# Nanobody design against a bacterial PadR-type transcription regulator

The surface covered by this nanobody combines a helix edged with acidic residues, the end of a second helix with the loop that follows it, and a neighbouring stretch of β-sheet. It belongs to a bacterial transcription regulator containing a PadR N-terminal domain. All structures and binding outcomes here are computed predictions, not experimental results.

Target sequence: MDIQVPTVVLDGTVLSILSKEDTYGYVITKTVQEHLNISESTMYPVLRRLKKNNYLTNYDEPFEGRIRRYYHITDEGVARLAEIRTAWSDFDKSVNALLEGE

Starting nanobody: EVQLVESGGGVVQPGGSLRLSCAASGFTVDDRLMYWYRQAAGIERELIASITSNGNLFYVDSVKGRFTISRDNSENTMYLQMNSLRAEDTGLYYCATYERKRRRGLTVWGQGTLVTVSS

Structure prediction before any mutation:
């Protein structure tokens, strides 16, 4: 049985990856897929939404004769990530209290 | 080098007030995201308030209406005004900022200032 990942949690995972280091879409997607059962088609809307909301930007860099698009988390994105972590911590505690009979 | 130094902690009675300061060096306080966190004994640090470079504010529910974050560019200092203090507000208070070098980012912390709320 798979638990569906809420949109705000997916946003948080992408922001978390980018808060540590700028990287590009392939790496972001593969990093999320190492932990979550998420399709590539699910990840592109996440990146698009985060950019639209000014939580990240992008820039192009030459790499081995090609152009690679890197994503960069903004200050607003870092603030949003902190809010998501707090919200997740509260949610996690509440769910665990109920599932474990607290 | 980015550095943060907190001050203004102390012992206060419930219902009292304190003003914490976070003196910054290596950047201007209105140019980037800054946070206040607190840590009670035996618990992980928790975010309590933040201010972005654009002046957008965030407070957790437990401090809304009681705490106010502000900045003073002339002193290069961020403040946390804490009113109506409760015993549950006791803890070590940290300021922090997000710093980026090249493509890598990390949070830079101050040393913390202790706030004790007791009768």
């Amino acid at each position: 049985m798979d638990i569906q990942v809420p949109t705000v949690v997916l946003d948080g995972t992408v922001l978390s990856i980018l808060s540590k280091e700028d990287t590009y879409g392939y790496v972001i997607t593969k990093t999320v897929q190492e932990h979550l059962n998420i399709s590539e088609s699910t990840m592109y809307p996440v990146l698009r939404r985060l950019k639209k909301n000014n939580y990240l930007t992008n820039y192009d860099e030459p790499f081995e004769g090609r152009i690679r698009r890197y994503y960069h988390i903004t200050d607003e994105g870092v603030a949003r990530l902190a809010e998501i972590r707090t919200a997740w911590s509260d949610f996690d505690k509440s769910v665990n209290a109920l599932l474990e009979g607290e | 080098e980015v550095q943060l130094v907190e001050s203004g902690g102390g012992v206060v009675q419930p219902g009292g007030s304190l003003r914490l300061s976070c003196a910054a060096s290596g950047f201007t306080v209105d140019d980037r995201l800054m946070y206040w966190y607190r840590q009670a004994a035996g618990i992980e640090r928790e975010l309590i308030a933040s201010i972005t470079s654009n002046g957008n504010l965030f407070y957790v529910d437990s401090v809304k209406g009681r705490f106010t974050i502000s900045r003073d560019n002339s002193e290069n200092t961020m403040y946390l005004q804490m009113n109506s203090l409760r015993a549950e507000d006791t803890g070590l208070y940290y300021c922090a900022t997000y710093e980026r070098k090249r493509r890598r980012g990390l949070t830079v912390w101050g040393q913390g200032t202790l706030v004790t709320v007791s009768s």

Residues are numbered sequentially along each chain, not by an antibody scheme. At the start, binder L33, L47, N54 and F58 lie along the target helix carrying D75 to E83, and binder Y98 spans target S19 and V78. Further along CDR3, R100, R103, R104 and G105 engage the target's K20–D22 loop and the adjacent strands. Each mutant is made from and compared with the template, meaning the best design so far. All mutations are in the binder.

1. V29F/L33F/L57T scores far below the starting template. Of the mutated residues only L33, in CDR1, has steady contacts: it rests against target D75, V78 and A79, with a backbone hydrogen bond to D75. The mutant cannot be placed reliably on the target, so the loss cannot be traced to a particular mutation.

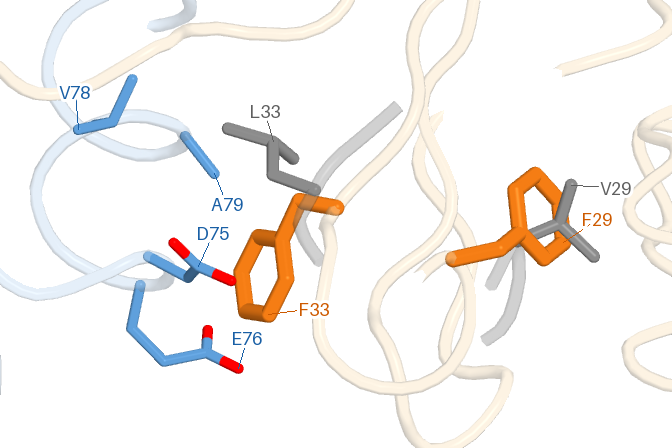
L33F and V29F laid onto the template's pose near target D75, E76, V78 and A79, with old side chains in gray, new ones in orange and target residues in blue. Here and below, any dashes link polar atoms that lie close in one sampled model; the description keeps to bonds found in a majority of the models.

2. D30S/L33F is predicted to bind much worse. Binder D30 has no lasting contact with the target, and again no dependable pose emerges. Since L33F is shared with mutant 1, the larger ring may fit poorly in this background, although neither mutant tests it alone.

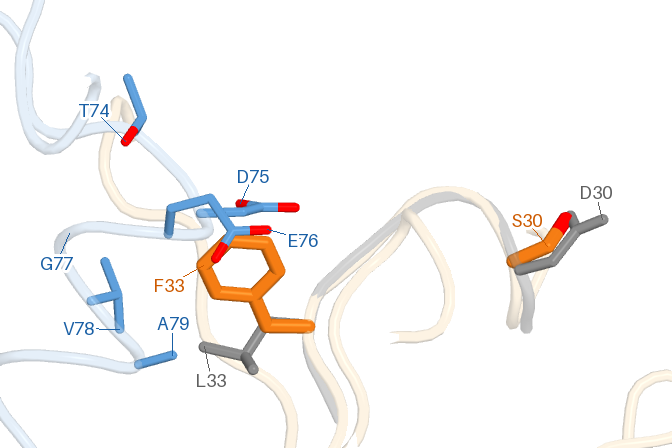
L33F and D30S laid onto the template's pose, with target T74 through A79.

3. L33I/F58G/Y98L heavily underperforms in silico and has no clear binding mode. In the template, F58 lies against target E83, while Y98 touches target S19 and V78 and hydrogen-bonds to the S19 backbone. Glycine removes the first ring, leucine lacks the hydroxyl of the second, and isoleucine reshapes position 33. Any of these could contribute.

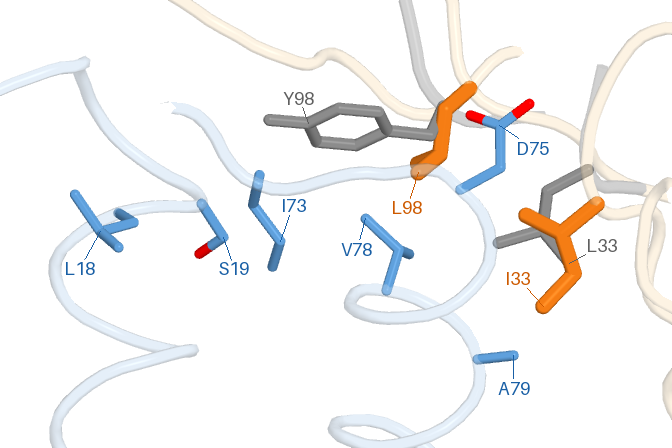
L33I and Y98L, with target L18, S19, I73, D75, V78 and A79.

4. With F58H/R100Y/G105E, the modelled interaction gets far weaker. Template R100 forms a salt bridge with target D22, leans on H72 and bonds to the I73 backbone, while binder G105 pairs backbone to backbone with target K20. The mutant's placement is uncertain, but removing a positive charge and adding a negative one plausibly suits this acidic site poorly. Histidine also offers target E83 a smaller, more polar ring.

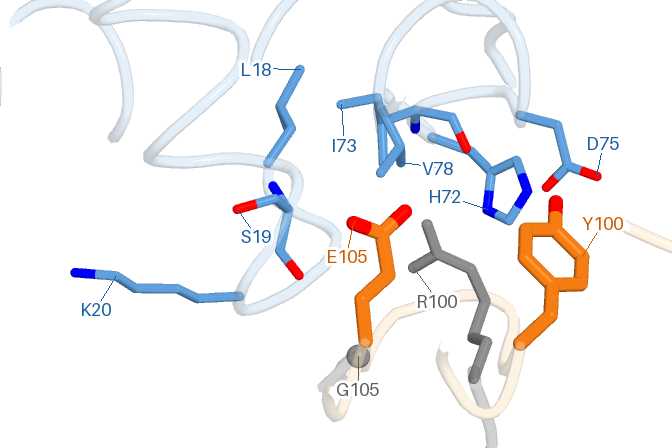
R100Y and G105E laid onto the template's pose, near target S19, K20, H72, I73 and D75.

5. L33F/N54K/L106F scores above the template and replaces it. F33 covers target D75, E76 and A79, giving up the V78 contact and the backbone bond to D75. K54 loses the hydrogen bond to target E76, and F106 only grazes S19. Elsewhere, binder Y35 now rests on target A79 and bonds to its backbone, and binder L47 reaches E83. These added contacts may explain the gain, and the contrast with mutants 1 and 2 suggests that the effect of F33 depends on the mutations accompanying it.

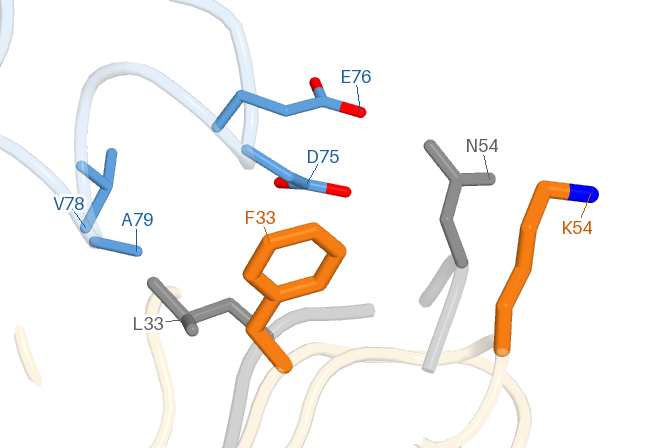
L33F and N54K, with target D75, E76, V78 and A79.

6. Y98S/R103Y is predicted to diminish binding sharply, leaving no trustworthy pose. Template R103 pairs with the backbone of target D22, lies against D22 and Y70, hydrogen-bonds to Y59 and forms a salt bridge with E61. Tyrosine cannot supply that charge, and serine at 98 is probably too short to span target S19 and V78.

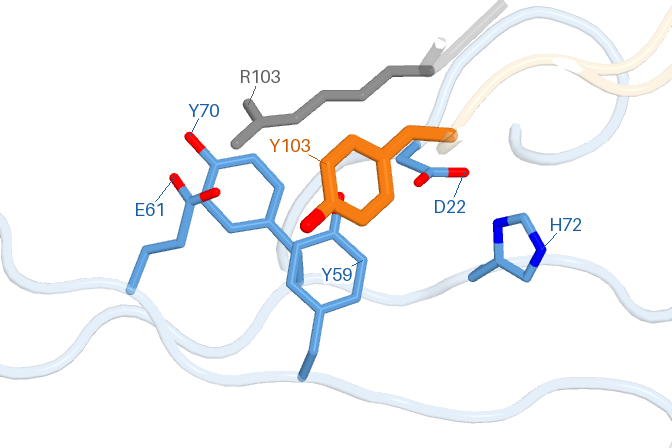
R103Y laid onto the template's pose, with target D22, Y59, E61, Y70 and H72.

7. F58I/Y98L scores far below the template, and the nanobody docks differently. Residue 58 leaves target E83 for P62, G65 and I67, while residue 98 moves from target S19 and V78 to Y59 and E61. One or both aromatic rings therefore seem to help hold the binder on the helices.

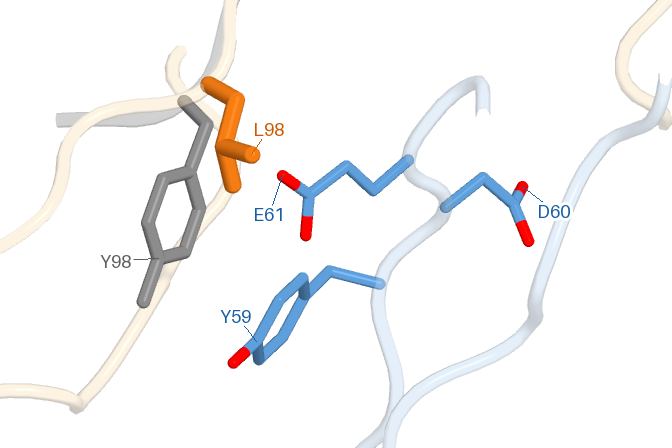
Y98L with target Y59, D60 and E61, the template laid onto the mutant's pose.

8. D31E/F58Y/T107F is predicted to boost binding and becomes the template. F107 settles against target V78, where threonine made no stable contact. Y58 keeps the packing against target E83, E31 stays off the interface, and binder R104 regains a salt bridge to target E21 seen in the starting design. Extra nonpolar cover for V78 is a likely contributor, though it is not tested separately.

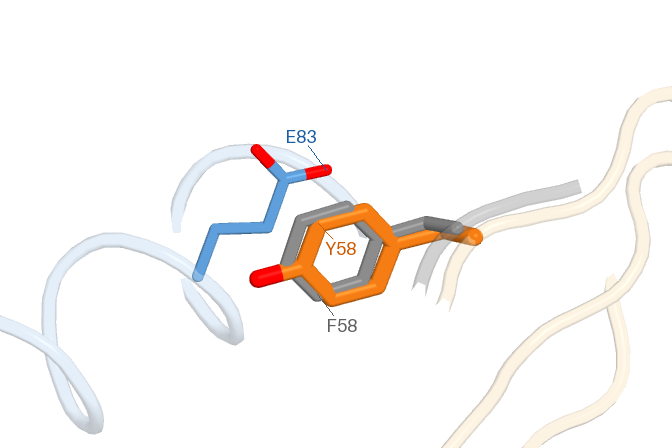
F58Y beside target E83.

9. The modelled interaction gets much weaker with Y58N/R104Q/G105I, and no pose is well supported. Asparagine removes the ring lying on target E83, and glutamine cannot form the salt bridge to E21. Isoleucine adds a branched side chain where binder G105 approaches the backbone of target K20, which may crowd that hydrogen bond.

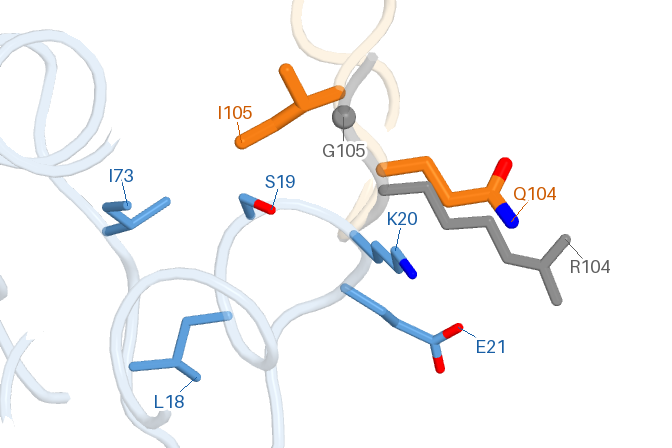
G105I and R104Q, with target L18, S19, K20, E21 and I73.

10. F33Y/S53T/F106Y scores about level with the template and is not kept. Y33 retains the packing against target D75, E76 and A79 and adds a hydrogen bond to E76. Residue 53 remains out of contact, and residue 106 still just brushes target S19. The new bond brings no evident benefit, perhaps because it replaces bonds to water.

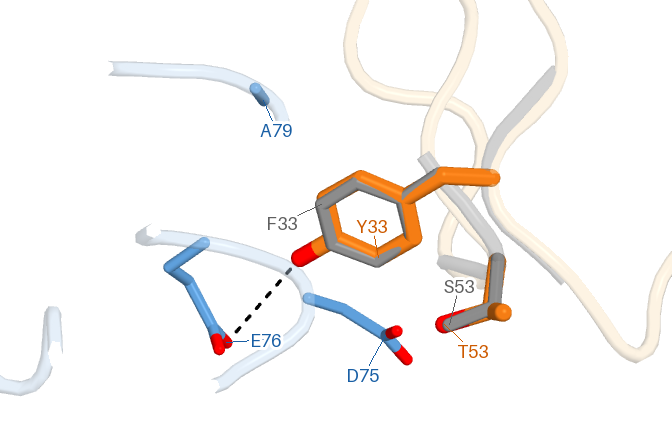
F33Y and S53T, with target D75, E76 and A79.

11. F33Y/L57T/F107W leaves predicted binding essentially unchanged, so the template stays. Y33 again bonds to target E76, T57 makes no regular contact, and W107 sits on target V78 as phenylalanine does. Position 107 appears to have room for a larger ring, with no sign of an advantage.

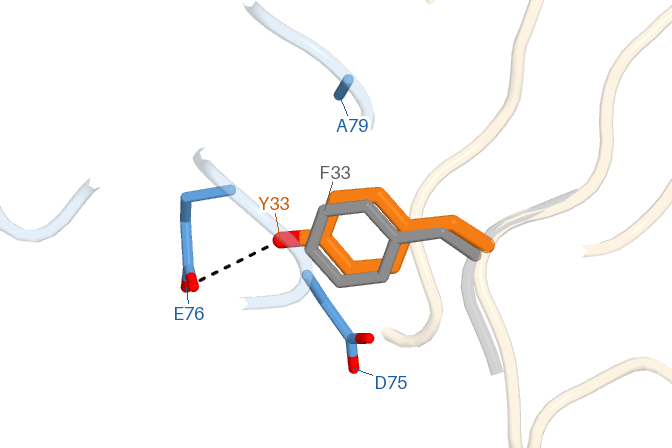
F33Y, with target D75, E76 and A79.

12. V29F/R102G outperforms the template in silico, and both mutations are carried forward. Neither position touches the target consistently before or after, so contacts do not explain the gain. An effect on the shape or flexibility of CDR1 or CDR3 is possible.

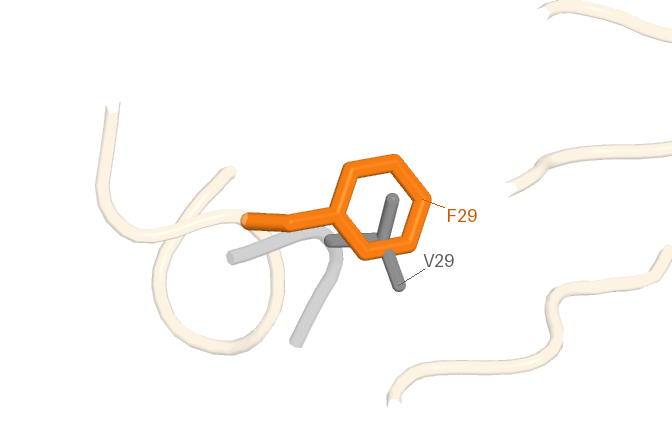
V29F, with no target residue close enough to be drawn.

13. Y58Q/G105Q/F107L is predicted to bind far worse. It removes the rings resting on target E83 and V78 and puts a side chain at the glycine that pairs with target K20. Lost packing and crowding are both plausible causes, but there is no reliable pose to separate them.

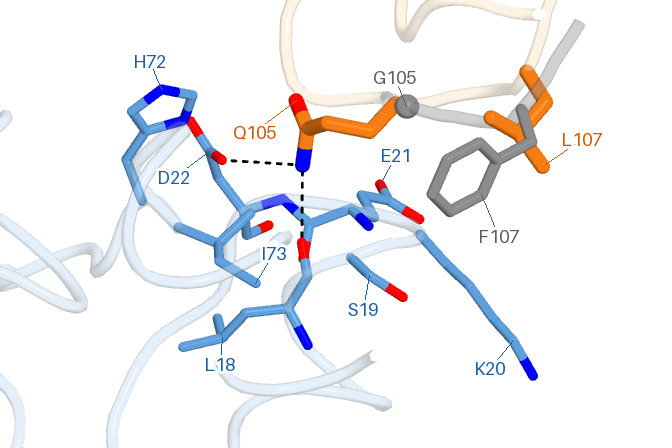
G105Q and F107L, with target L18 through D22, H72 and I73.

14. R103Y/G105S/F107A scores far below the template and cannot be positioned with confidence. It gives up the charge that pairs with target E61 and most of the side chain covering V78. Even a small serine might disturb the backbone bond to target K20, but the other mutations could account for the result on their own.

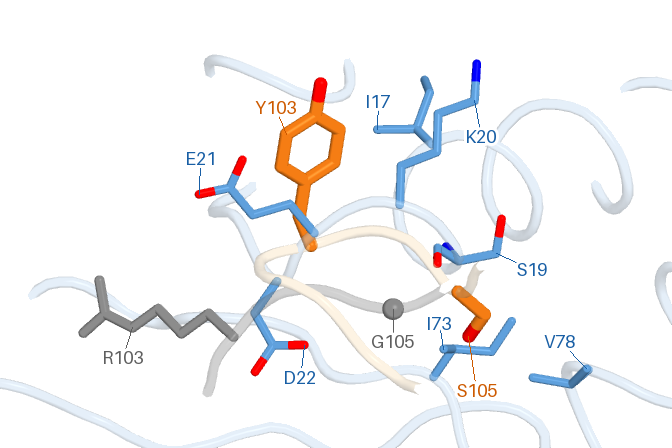
R103Y and G105S laid onto the template's pose, near target S19, K20, E21, D22 and V78.

15. Y58R/Y98L/F107I greatly underperforms in silico and adopts another pose. R58 forms a salt bridge with target E83 and a hydrogen bond to Y55, but also approaches the like charge of target R80. L98 shifts to target A79 and I107 to A82, both leaving V78. The new charge pair apparently does not make up for the original packing.

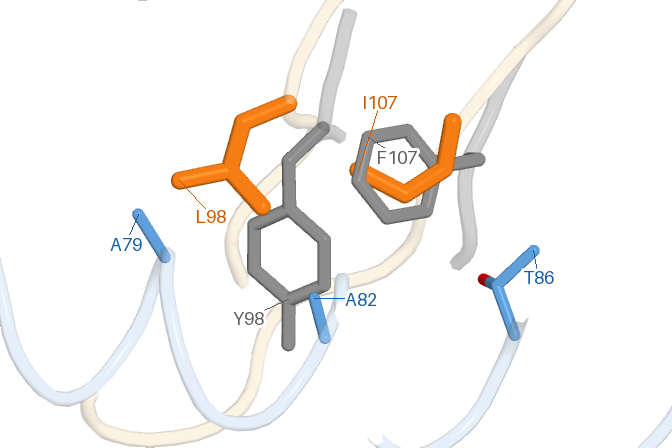
Y98L and F107I with target A79, A82 and T86, the template laid onto the mutant's pose.

16. F33K/Y35L/Y58N is predicted to diminish binding severely, and no convincing complex forms. Each mutation removes a ring from the same target helix: F33 from D75, E76 and A79, Y35 from A79, and Y58 from E83. Leucine also lacks the hydroxyl that bonds to the A79 backbone. Lysine could in principle pair with the nearby acids, but it does not rescue this combination.

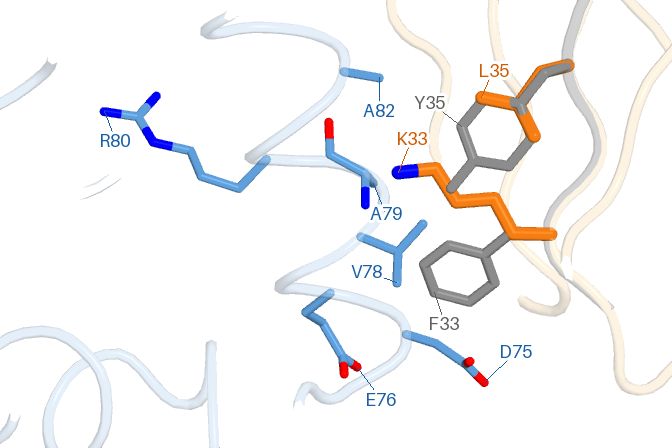
F33K and Y35L laid onto the template's pose, with target D75, E76, V78, A79, R80 and A82.

17. With F29V/F106N/F107T, the modelled interaction gets far weaker. T107 no longer reaches target V78, N106 loses the light touch on S19, and residue 29 remains out of contact. Binder F33 trades its packing on target D75 and E76 for V78, binder F33 and S53 gain backbone hydrogen bonds to D75, and binder Y35 loses its bond to A79. The removed rings may thus help set how the rest of the binder sits, though their separate shares are unknown.

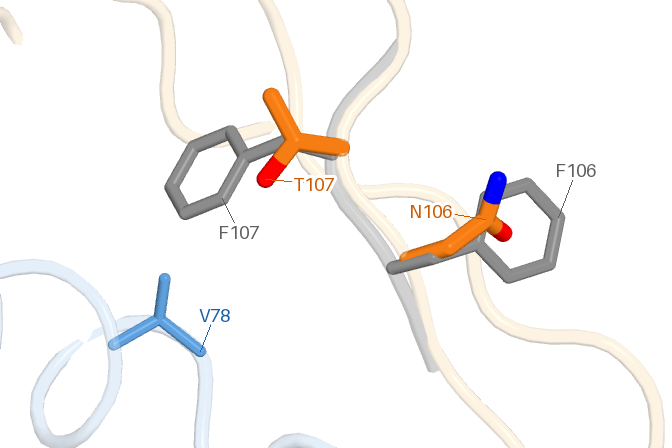
F107T and F106N, with target V78.

18. L57T/K101V scores on a par with the template, which is retained. Neither position has a persistent target contact with either side chain, consistent with the lack of change.

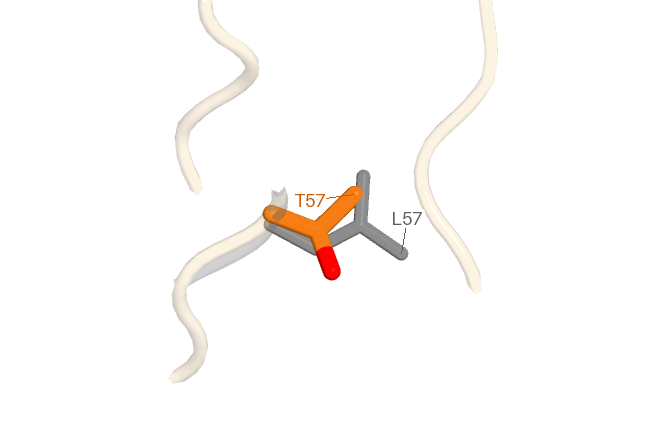
L57T, with no target residue near enough to appear.

The best design overall is mutant 12, which carries V29F/D31E/L33F/N54K/F58Y/R102G/L106F/T107F, accumulated through mutants 5, 8 and 12. It is predicted to bind far better than the starting nanobody, and its interface is modelled with confidence.

Final nanobody: EVQLVESGGGVVQPGGSLRLSCAASGFTFDERFMYWYRQAAGIERELIASITSKGNLYYVDSVKGRFTISRDNSENTMYLQMNSLRAEDTGLYYCATYERKGRRGFFVWGQGTLVTVSS

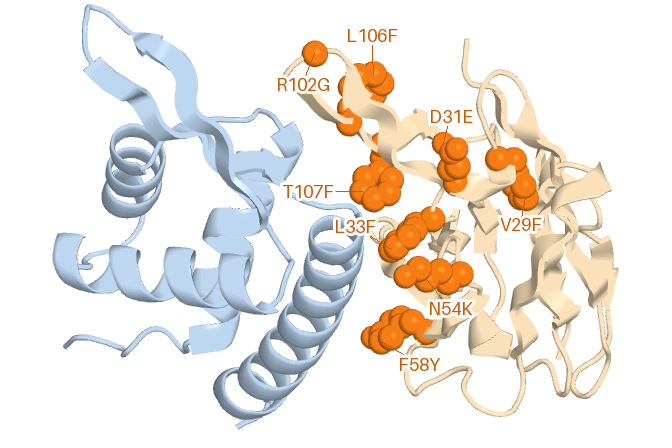
The final complex, with the target in pale blue, the binder in pale orange and the side chains that differ from the start as orange spheres.

On the target's helices, the predictions favor aromatic cover. Binder position 33 takes phenylalanine or tyrosine over target D75, E76 and A79, at least alongside binder K54 and F106. Position 58 takes the same pair against target E83, and position 107 takes phenylalanine or tryptophan on V78. Tyrosines at binder 35 and 98 combine packing with hydrogen bonds to the backbone of target A79 and S19, respectively, while framework L47 covers target A82.

At the loop and strands, the predictions favor arginines and a close backbone approach. In the final model, binder R100 engages target H72 and I73 and forms its salt bridge with D75. Binder R103 links target D22, Y59, E61 and Y70, binder R104 lies against target E21, and binder G105 pairs with the target's K20 backbone. Positive charge seems dispensable at binder 101 and 102, which lack steady contacts.

The predictions disfavor replacing the interface rings with small, aliphatic or flexible polar side chains, removing the contacting arginines, or adding a side chain at 105. Every mutant combines several mutations, so these preferences are inferred from patterns across mutants and not from single substitutions.